# Substitutions in a nanobody against a spinach cysteine proteinase inhibitor

A tryptophan sits on a helix in the chosen site of the target, a cysteine proteinase inhibitor from Spinacia oleracea. Charged residues share that helix, and acidic residues lie on nearby strands. All structures and binding changes described here are computational predictions, not measurements.

Target sequence: MRRSLALGGLEPVDPNSPKIQEVSAWAVNQYNKEQGESLKFVRALDAKKQLVNGMNYYIVLEATSDGLPSPNPYLRNNFSVKVYEQASTDTLELLEFKPLLQENARIAIPN

Starting nanobody: DVQLQASGGGSVQAGGSLRLSCVASQNISDFVAVGWYRQVPGSQRERVALIIYDKIIYAGSVEGRFTISRDNAKNSIYLQMNNLKPEDSAVYYCRATEERIYWGQGTQVTVSS

In silico complex, binder last:
């Protein structure tokens, strides 16, 4: 992605940083509330931030029903997540939460 | 909305201890995260301790000296601060995350050498 003005560029962030851990856990909880699911946040795998009027977070995270990492790589539950944090109101908004794992489809795990 | 009231600050000599408390106006059992931040005038707030679900994270400068805890029945978050140093002097803010981020009003901690 091309870097815009200094306030709008995408910057890598340590996925293990406390901020990314908190935003990731929040996003999974919000997704559960909206979709009637019960996923538990496991880990963030990649993260970027973007200064806007507030902050956008782009996170690749793993979440599973029991909170444990998937032992089978073909069953990995990875998600692409986008969260907006509005600094003036200290509010969070879940903008996107979608699965990434095409390889854990039926073709990777035979009957 | 959630209101957070921090207390327990004060003045203490280096090596001393203080226990901070933060009481929430509503049930905190469903909060995604709760924690303590601190701020020295002219600087950004920095994280001191954070509980995310069942995971606890400390700033490196306080690890081994500070202990965060929560008591959901009392809607309270605590920070036990031992072996205090002058560089720990700051206003301490409790923080909680639900649908948004909530901040307490702060409590002053002053550690004299």
């Amino acid at each position: 992605m091309r870097r815009s003005l200094a306030l709008g560029g995408l910057e890598p962030v340590d996925p293990n940083s406390p901020k990314i851990q908190e935003v990731s856990a929040w996003a999974v909880n919000q997704y559960n509330k909206e979709q009637g699911e019960s996923l538990k946040f496991v880990r963030a795998l990649d993260a970027k931030k973007q200064l806007v009027n507030g902050m956008n977070y782009y996170i690749v995270l793993e979440a599973t029903s029991d909170g444990l990492p998937s032992p089978n790589p073909y069953l990995r539950n990875n998600f692409s997540v986008k969260v907006y944090e509005q600094a003036s109101t200290d509010t969070l908004e879940l903008l996107e939460f979608k699965p990434l794992l095409q390889e854990n489809a039926r073709i990777a795990i035979p009957n | 909305d959630v209101q957070l009231q921090a207390s327990g600050g004060g003045s203490v000599q280096a090596g001393g201890s203080l226990r901070l408390s933060c009481v929430a106006s509503q049930n905190i059992s469903d909060f995604v995260a709760v924690g303590w931040y601190r701020q020295v005038p002219g600087s950004q707030r920095e994280r001191v301790a954070l509980i995310i679900y069942d995971k606890i994270i400390y700033a490196g400068s306080v690890e081994g000296r500070f202990t965060i805890s929560r008591d959901n029945a009392k809607n309270s978050i605590y920070l036990q601060m031992n072996n205090l140093k002058p560089e720990d002097s700051a206003v301490y803010y409790c923080r909680a995350t639900e649908e948004r981020i909530y901040w307490g009003q702060g409590t002053q901690v002053t550690v004299s050498s």

Numbering is sequential along each chain rather than following an antibody scheme. Each variant is made from, and compared with, the parent sequence, meaning the best design so far. Substitutions are always in the nanobody.

## 1. Arginine 95 to serine

This substitution seems to hurt predicted binding. In CDR3, Arg95 forms a salt bridge with target Glu22, despite lying near the like-charged Lys19. Serine lacks the charge and reach for that bridge, and the variant cannot be placed reliably.

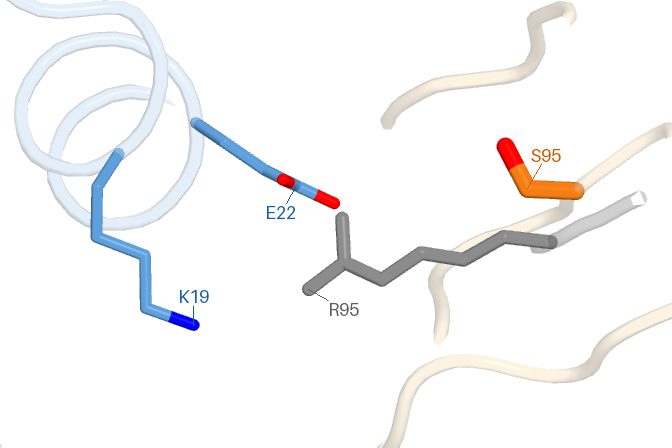
Arginine 95 to serine beside target Lys19 and Glu22, with the old side chain gray, the new one orange and target residues blue. These views use one predicted model apiece and draw its polar contacts as dashes; the text goes by what most predictions agree on, which may be fewer bonds.

## 2. Arginine 100 to isoleucine

The variant's predicted affinity is lower than the parent's. Arg100 in CDR3 hydrogen-bonds to the backbone of target Thr89 and rests against Asp90 and Thr91. Branched, nonpolar isoleucine probably suits this polar patch poorly, though its pose is uncertain.

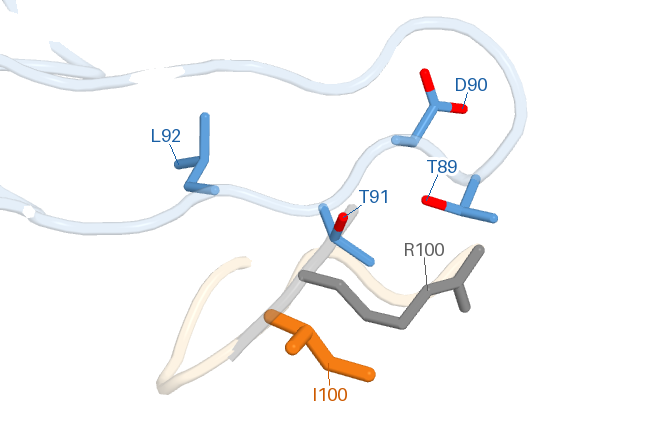
Arginine 100 to isoleucine, with target Thr89, Asp90, Thr91 and Leu92.

## 3. Valine 32 to leucine

The variant is expected to lose affinity. Val32 in CDR1 nestles against Ala25, Trp26 and Asn29 on the target helix. No dependable pose emerges with leucine, which may be too long for this space.

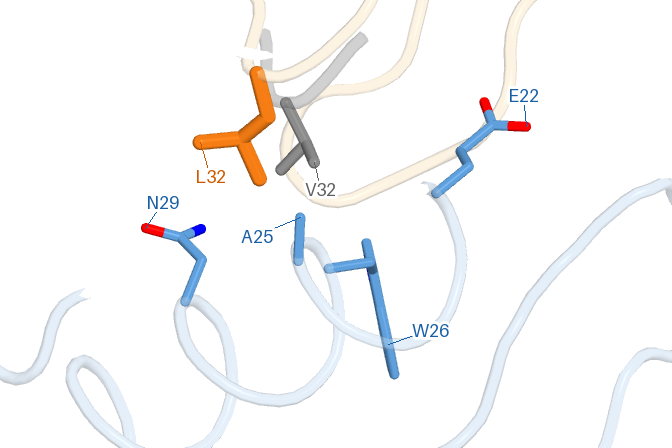
Valine 32 to leucine, with target Glu22, Ala25, Trp26 and Asn29.

## 4. Leucine 50 to phenylalanine, threonine 97 to serine, isoleucine 101 to valine

Together these appear to weaken modelled binding. In the parent, Leu50 in CDR2 grazes target Pro18 and Glu22. In CDR3, Thr97 hydrogen-bonds to Glu22, while Ile101 lies against target Asp90 and shares a backbone hydrogen bond with it. The variant's placement is unresolved, and no substitution can be singled out.

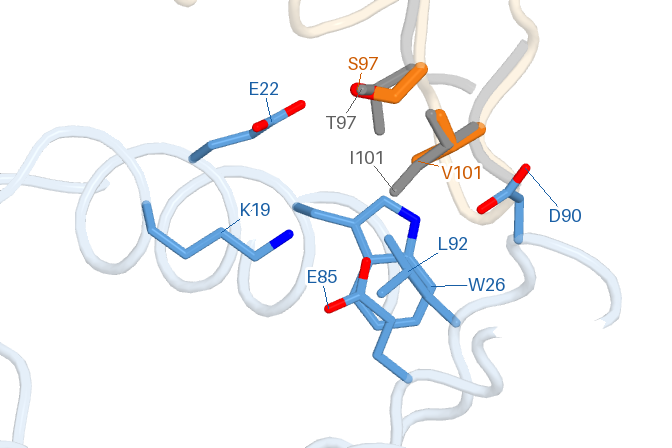
Isoleucine 101 to valine and threonine 97 to serine, overlaid on the parent's pose near target Glu22, Trp26 and Asp90.

## 5. Tyrosine 53 to aspartate, isoleucine 101 to valine

Computed affinity falls below the parent's. Tyr53 in CDR2 covers target Ala25 and hydrogen-bonds to its backbone. Aspartate brings charge to that nonpolar contact, while valine offers target Asp90 less surface. Either could matter, and the pose is too uncertain to say which.

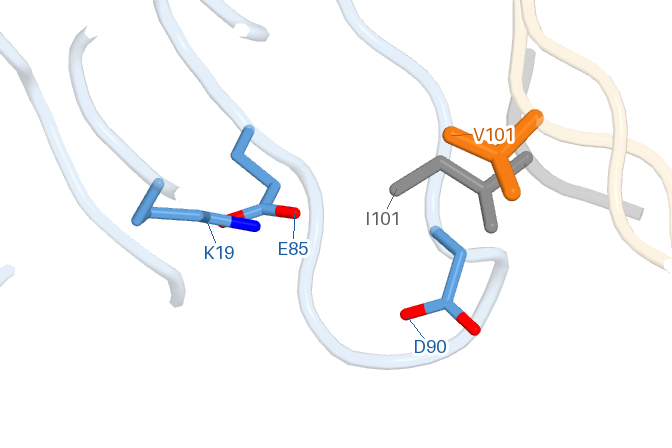
Isoleucine 101 to valine, with target Lys19, Glu85 and Asp90.

## 6. Isoleucine 52 to alanine, threonine 97 to alanine, glutamate 98 to aspartate

This variant is predicted to lose affinity. Ile52 in CDR2 leans on target Gln21 and Glu22, and Thr97 bonds to Glu22. Glu98 in CDR3 forms a salt bridge with target Lys33 and a backbone hydrogen bond to Trp26. Shortening all three side chains may leave the helix out of reach, and no convincing complex forms.

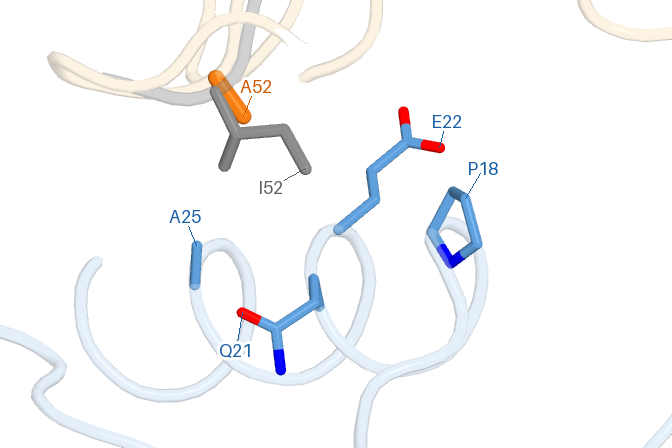
Isoleucine 52 to alanine, overlaid on the parent's pose near target Pro18, Gln21, Glu22 and Ala25.

## 7. Tyrosine 53 to glutamine, glutamate 99 to alanine

The pair seems to help predicted binding greatly. Gln53 still lies against target Ala25, although the tyrosine's hydrogen bond is gone. In CDR3, Glu99 only brushes target Trp26 and Leu92, whereas Ala99 hydrogen-bonds to Trp26 through its backbone. Removing a charge beside these hydrophobic residues may let the loop settle, but the credit cannot be divided. Both substitutions enter the parent sequence.

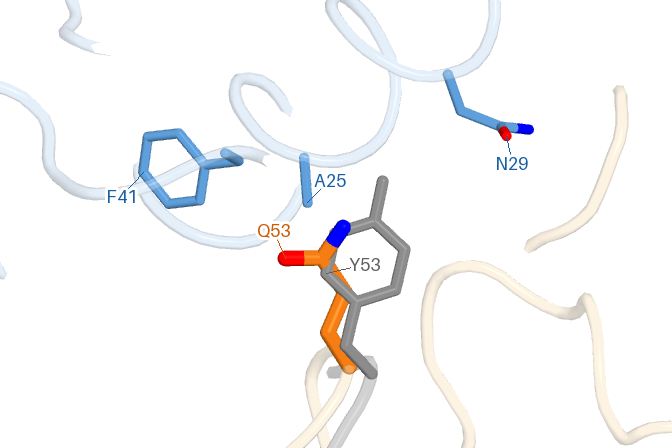
Tyrosine 53 to glutamine, with target Ala25, Asn29 and Phe41.

## 8. Isoleucine 52 to arginine, alanine 99 to threonine

Predicted affinity is far lower than the parent's. Arginine may crowd the spot where Ile52 meets target Gln21 and Glu22, and branched threonine may disturb the backbone bond from Ala99 to target Trp26. Without a trustworthy pose, both remain conjectures.

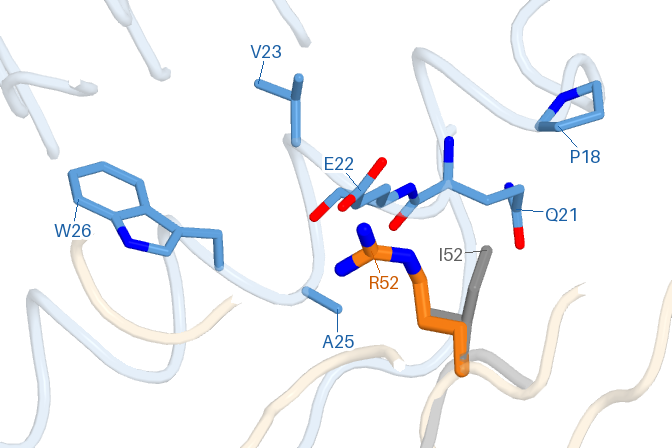
Isoleucine 52 to arginine, overlaid on the parent's pose near target Gln21, Glu22 and Ala25.

## 9. Threonine 97 to leucine

The variant is expected to keep roughly the parent's affinity. The hydrogen bond from Thr97 to target Glu22 gives way to leucine packing against Glu22 and Trp26. The new nonpolar contact plausibly offsets the lost bond. The parent retains threonine.

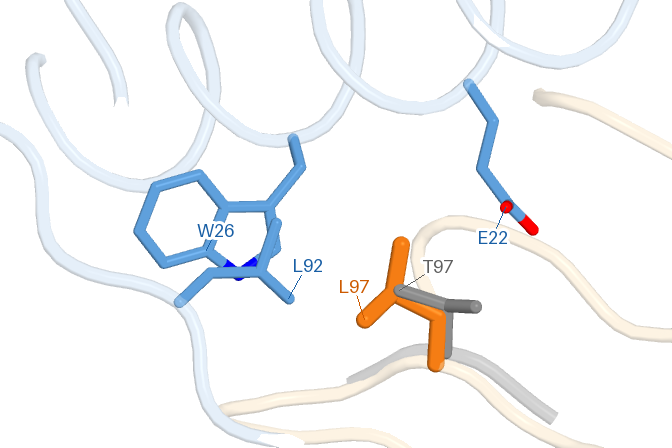
Threonine 97 to leucine, with target Glu22, Trp26 and Leu92.

## 10. Glutamine 53 to threonine

This substitution appears to hurt modelled binding badly. Gln53 lies against target Ala25, and shorter, branched threonine may be unable to do the same. The variant finds no settled position.

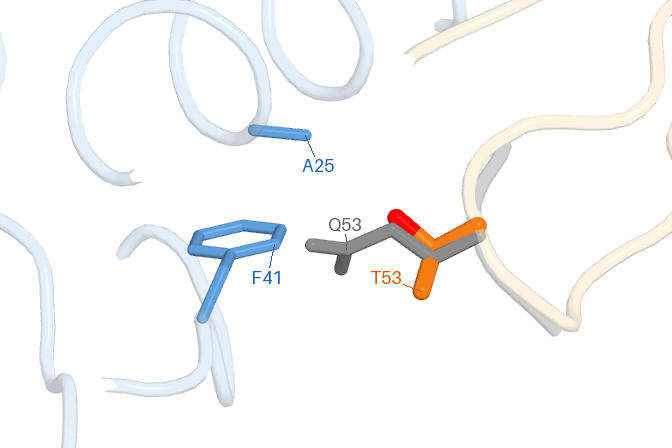
Glutamine 53 to threonine, with target Ala25 and Phe41.

## 11. Glutamine 53 to phenylalanine

Computed affinity is again much lower than the parent's, and the pose is unreliable. A rigid ring may fit against target Ala25 less easily than flexible glutamine. Since the starting tyrosine does make that contact, bulk alone is an incomplete explanation.

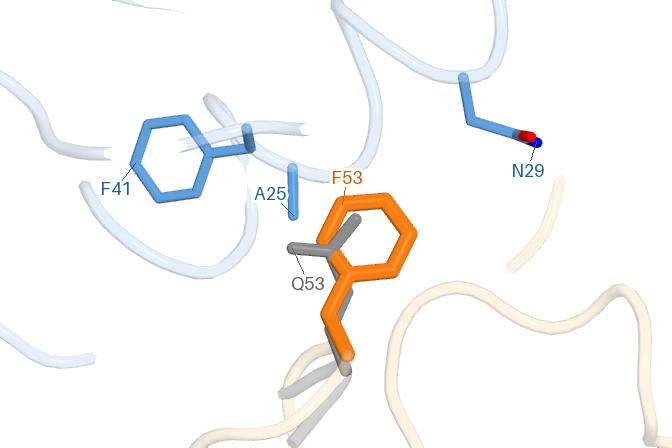
Glutamine 53 to phenylalanine, with target Ala25, Asn29 and Phe41.

## 12. Lysine 55 to alanine

The variant is predicted to lose much affinity. Lys55 in CDR2 hydrogen-bonds to target Gln21 in the starting design but only skims it in the current parent. So faint a contact does not explain the loss, or why the variant cannot be positioned with confidence.

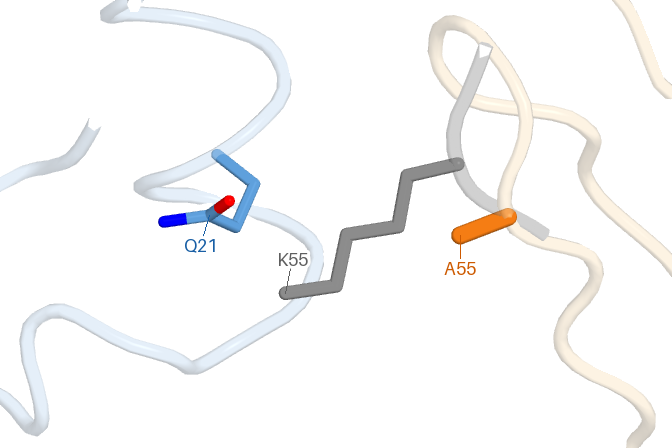
Lysine 55 to alanine, with target Gln21.

## 13. Leucine 50 to phenylalanine, glutamine 53 to proline, isoleucine 57 to leucine

These CDR2 substitutions seem to damage predicted binding severely. In the parent, Leu50 grazes target Glu22, Gln53 meets Ala25 and Ile57 rests on Pro18. Proline could distort the loop and phenylalanine could crowd it, but no reliable pose emerges and the effects are inseparable.

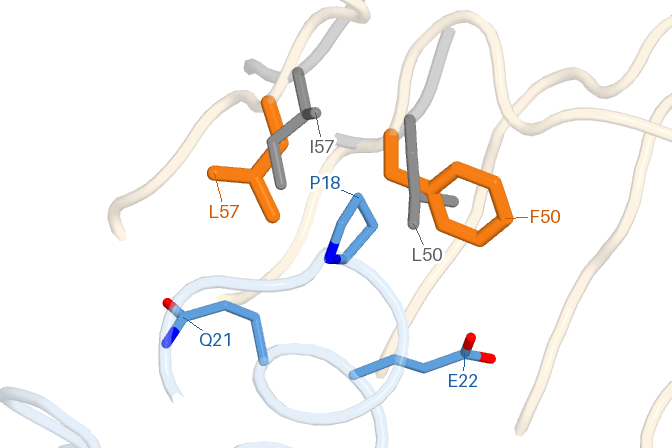
Isoleucine 57 to leucine and leucine 50 to phenylalanine, with target Pro18, Gln21 and Glu22.

## 14. Arginine 95 to aspartate

Modelled affinity drops far below the parent's, with the placement left in doubt. Aspartate puts a negative charge where Arg95 pairs with target Glu22. Together with the serine result, this suggests that the salt bridge outweighs any repulsion from target Lys19.

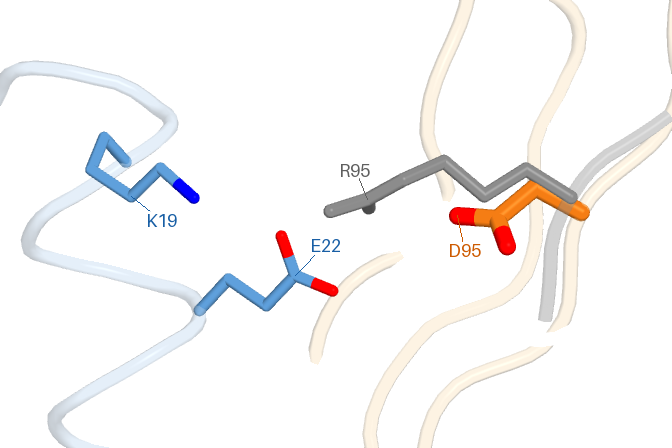
Arginine 95 to aspartate, overlaid on the parent's pose near target Lys19 and Glu22.

## 15. Isoleucine 101 to tyrosine

The variant is expected to gain affinity. Tyr101 preserves isoleucine's backbone bond and packing with target Asp90, extends onto Glu85 and Leu92, and hydrogen-bonds to Glu85. Nanobody Arg100 also gains a salt bridge with Asp90, while Ala99 loses its bond to target Trp26. A broad ring with a polar tip apparently suits this mixed surface. Tyrosine is carried forward.

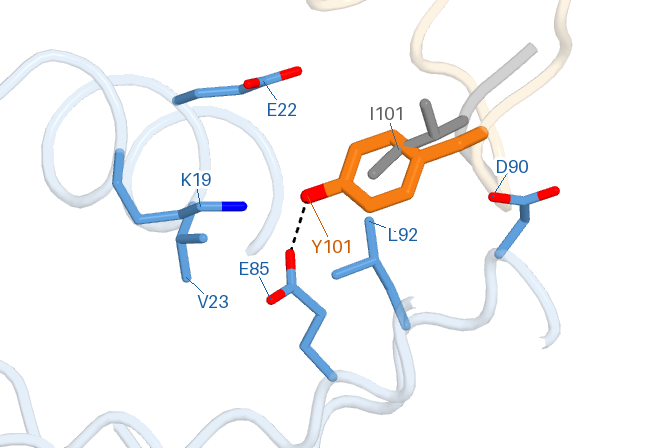
Isoleucine 101 to tyrosine, with target Lys19, Glu85, Asp90 and Leu92.

## 16. Leucine 50 to lysine, isoleucine 52 to valine, arginine 95 to lysine

The combination appears very harmful to predicted binding. All three parent residues meet target Glu22: Leu50 marginally, Ile52 by packing and Arg95 through its salt bridge. Lys95 keeps the charge but may miss arginine's geometry, valine offers less surface, and Lys50 adds another charge nearby. The pose is indeterminate and the cause unassigned.

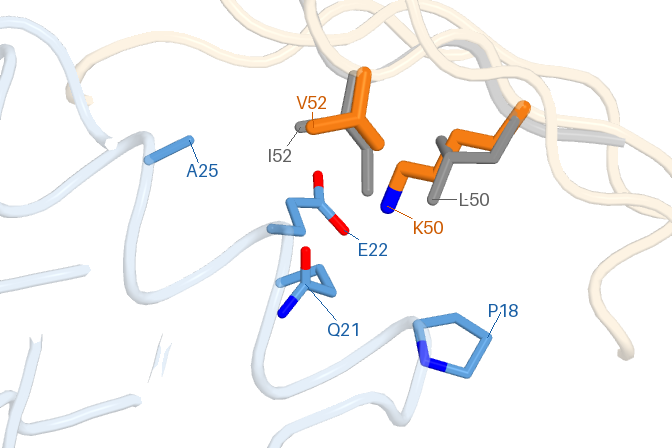
Isoleucine 52 to valine and leucine 50 to lysine, overlaid on the parent's pose near target Pro18, Gln21 and Glu22.

## 17. Leucine 50 to isoleucine, alanine 99 to serine, arginine 100 to lysine

Computed affinity is higher than the parent's. Ile50, like leucine, scarcely reaches target Glu22. Ser99 restores the backbone hydrogen bond to target Trp26. Lys100 lies against target Asp90 and Thr91, giving up arginine's salt bridge and its bond to Thr89, while nanobody Tyr101 gains a hydrogen bond to target Lys19. CDR3 may sit better overall, although no substitution is tested alone. All three are retained.

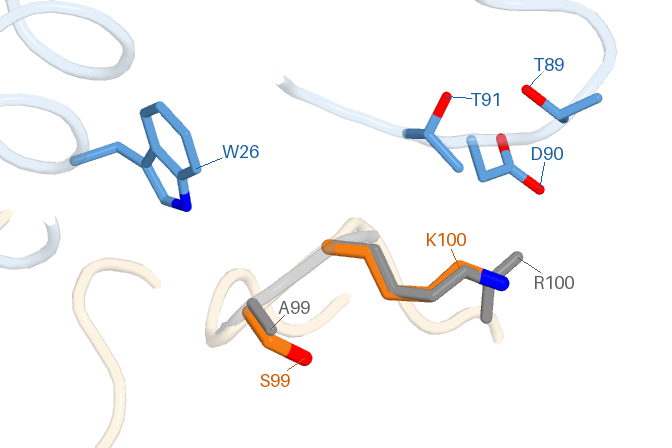
Arginine 100 to lysine and alanine 99 to serine, with target Trp26, Thr89, Asp90 and Thr91.

## 18. Tyrosine 101 to histidine

The variant is predicted to suffer a large loss of affinity. His101 keeps the hydrogen bond to target Glu85 and the contacts with Asp90, but loses the bond to Lys19 and the packing on Glu85 and Leu92. Elsewhere, nanobody Ile57 gains contact with target Gln21, while Thr97 stops packing against Glu22 and Ser99 loses its bond to Trp26. The smaller ring probably fills the site too poorly to steady the loop. Tyrosine stays.

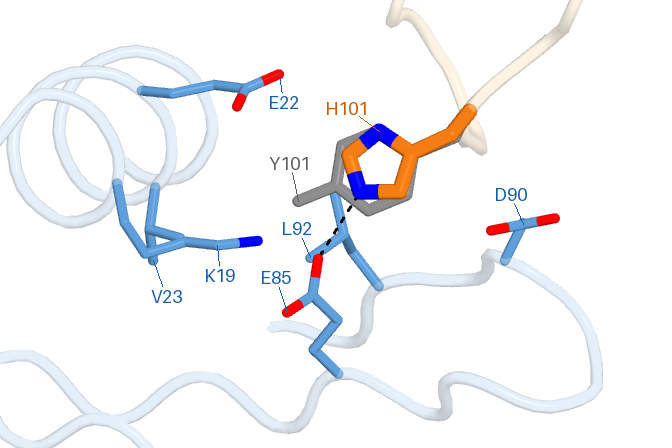
Tyrosine 101 to histidine, with target Lys19, Glu85, Asp90 and Leu92.

## The final design

Variant 17 is the best overall, with a confidently modelled interface and predicted binding far stronger than at the start. It differs from the starting nanobody by Ile50, Gln53, Ser99, Lys100 and Tyr101.

Final nanobody: DVQLQASGGGSVQAGGSLRLSCVASQNISDFVAVGWYRQVPGSQRERVAIIIQDKIIYAGSVEGRFTISRDNAKNSIYLQMNNLKPEDSAVYYCRATESKYYWGQGTQVTVSS

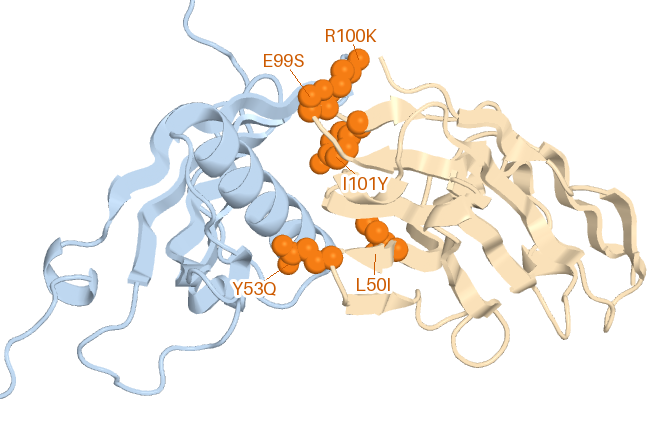
The final complex, with the target pale blue, the nanobody pale orange and side chains that differ from the start as orange spheres.

## What the target wants from a binder

Along the target helix, the predictions favor arginine at nanobody position 95 to pair with Glu22, valine at 32 against Ala25, Trp26 and Asn29, and glutamine at 53 against Ala25 and Phe41. They also support keeping Lys55, for unclear reasons. Position 97 accepts either threonine's hydrogen bond or leucine's packing. Nanobody Ile52, Ile57 and Glu98 provide helix packing and a salt bridge to target Lys33, though each is varied only in combination. The better designs have alanine or serine at 99, whose backbone can bond to target Trp26.

On the strand side, the predictions favor tyrosine at nanobody position 101, spanning target Lys19, Glu85, Asp90 and Leu92. They also favor a long, basic side chain at 100 beside Asp90, which framework Trp103 hydrogen-bonds to in the final model.

The substitutions they disfavor individually are serine or aspartate at 95, leucine at 32, threonine or phenylalanine at 53, alanine at 55, isoleucine at 100 and histidine at 101.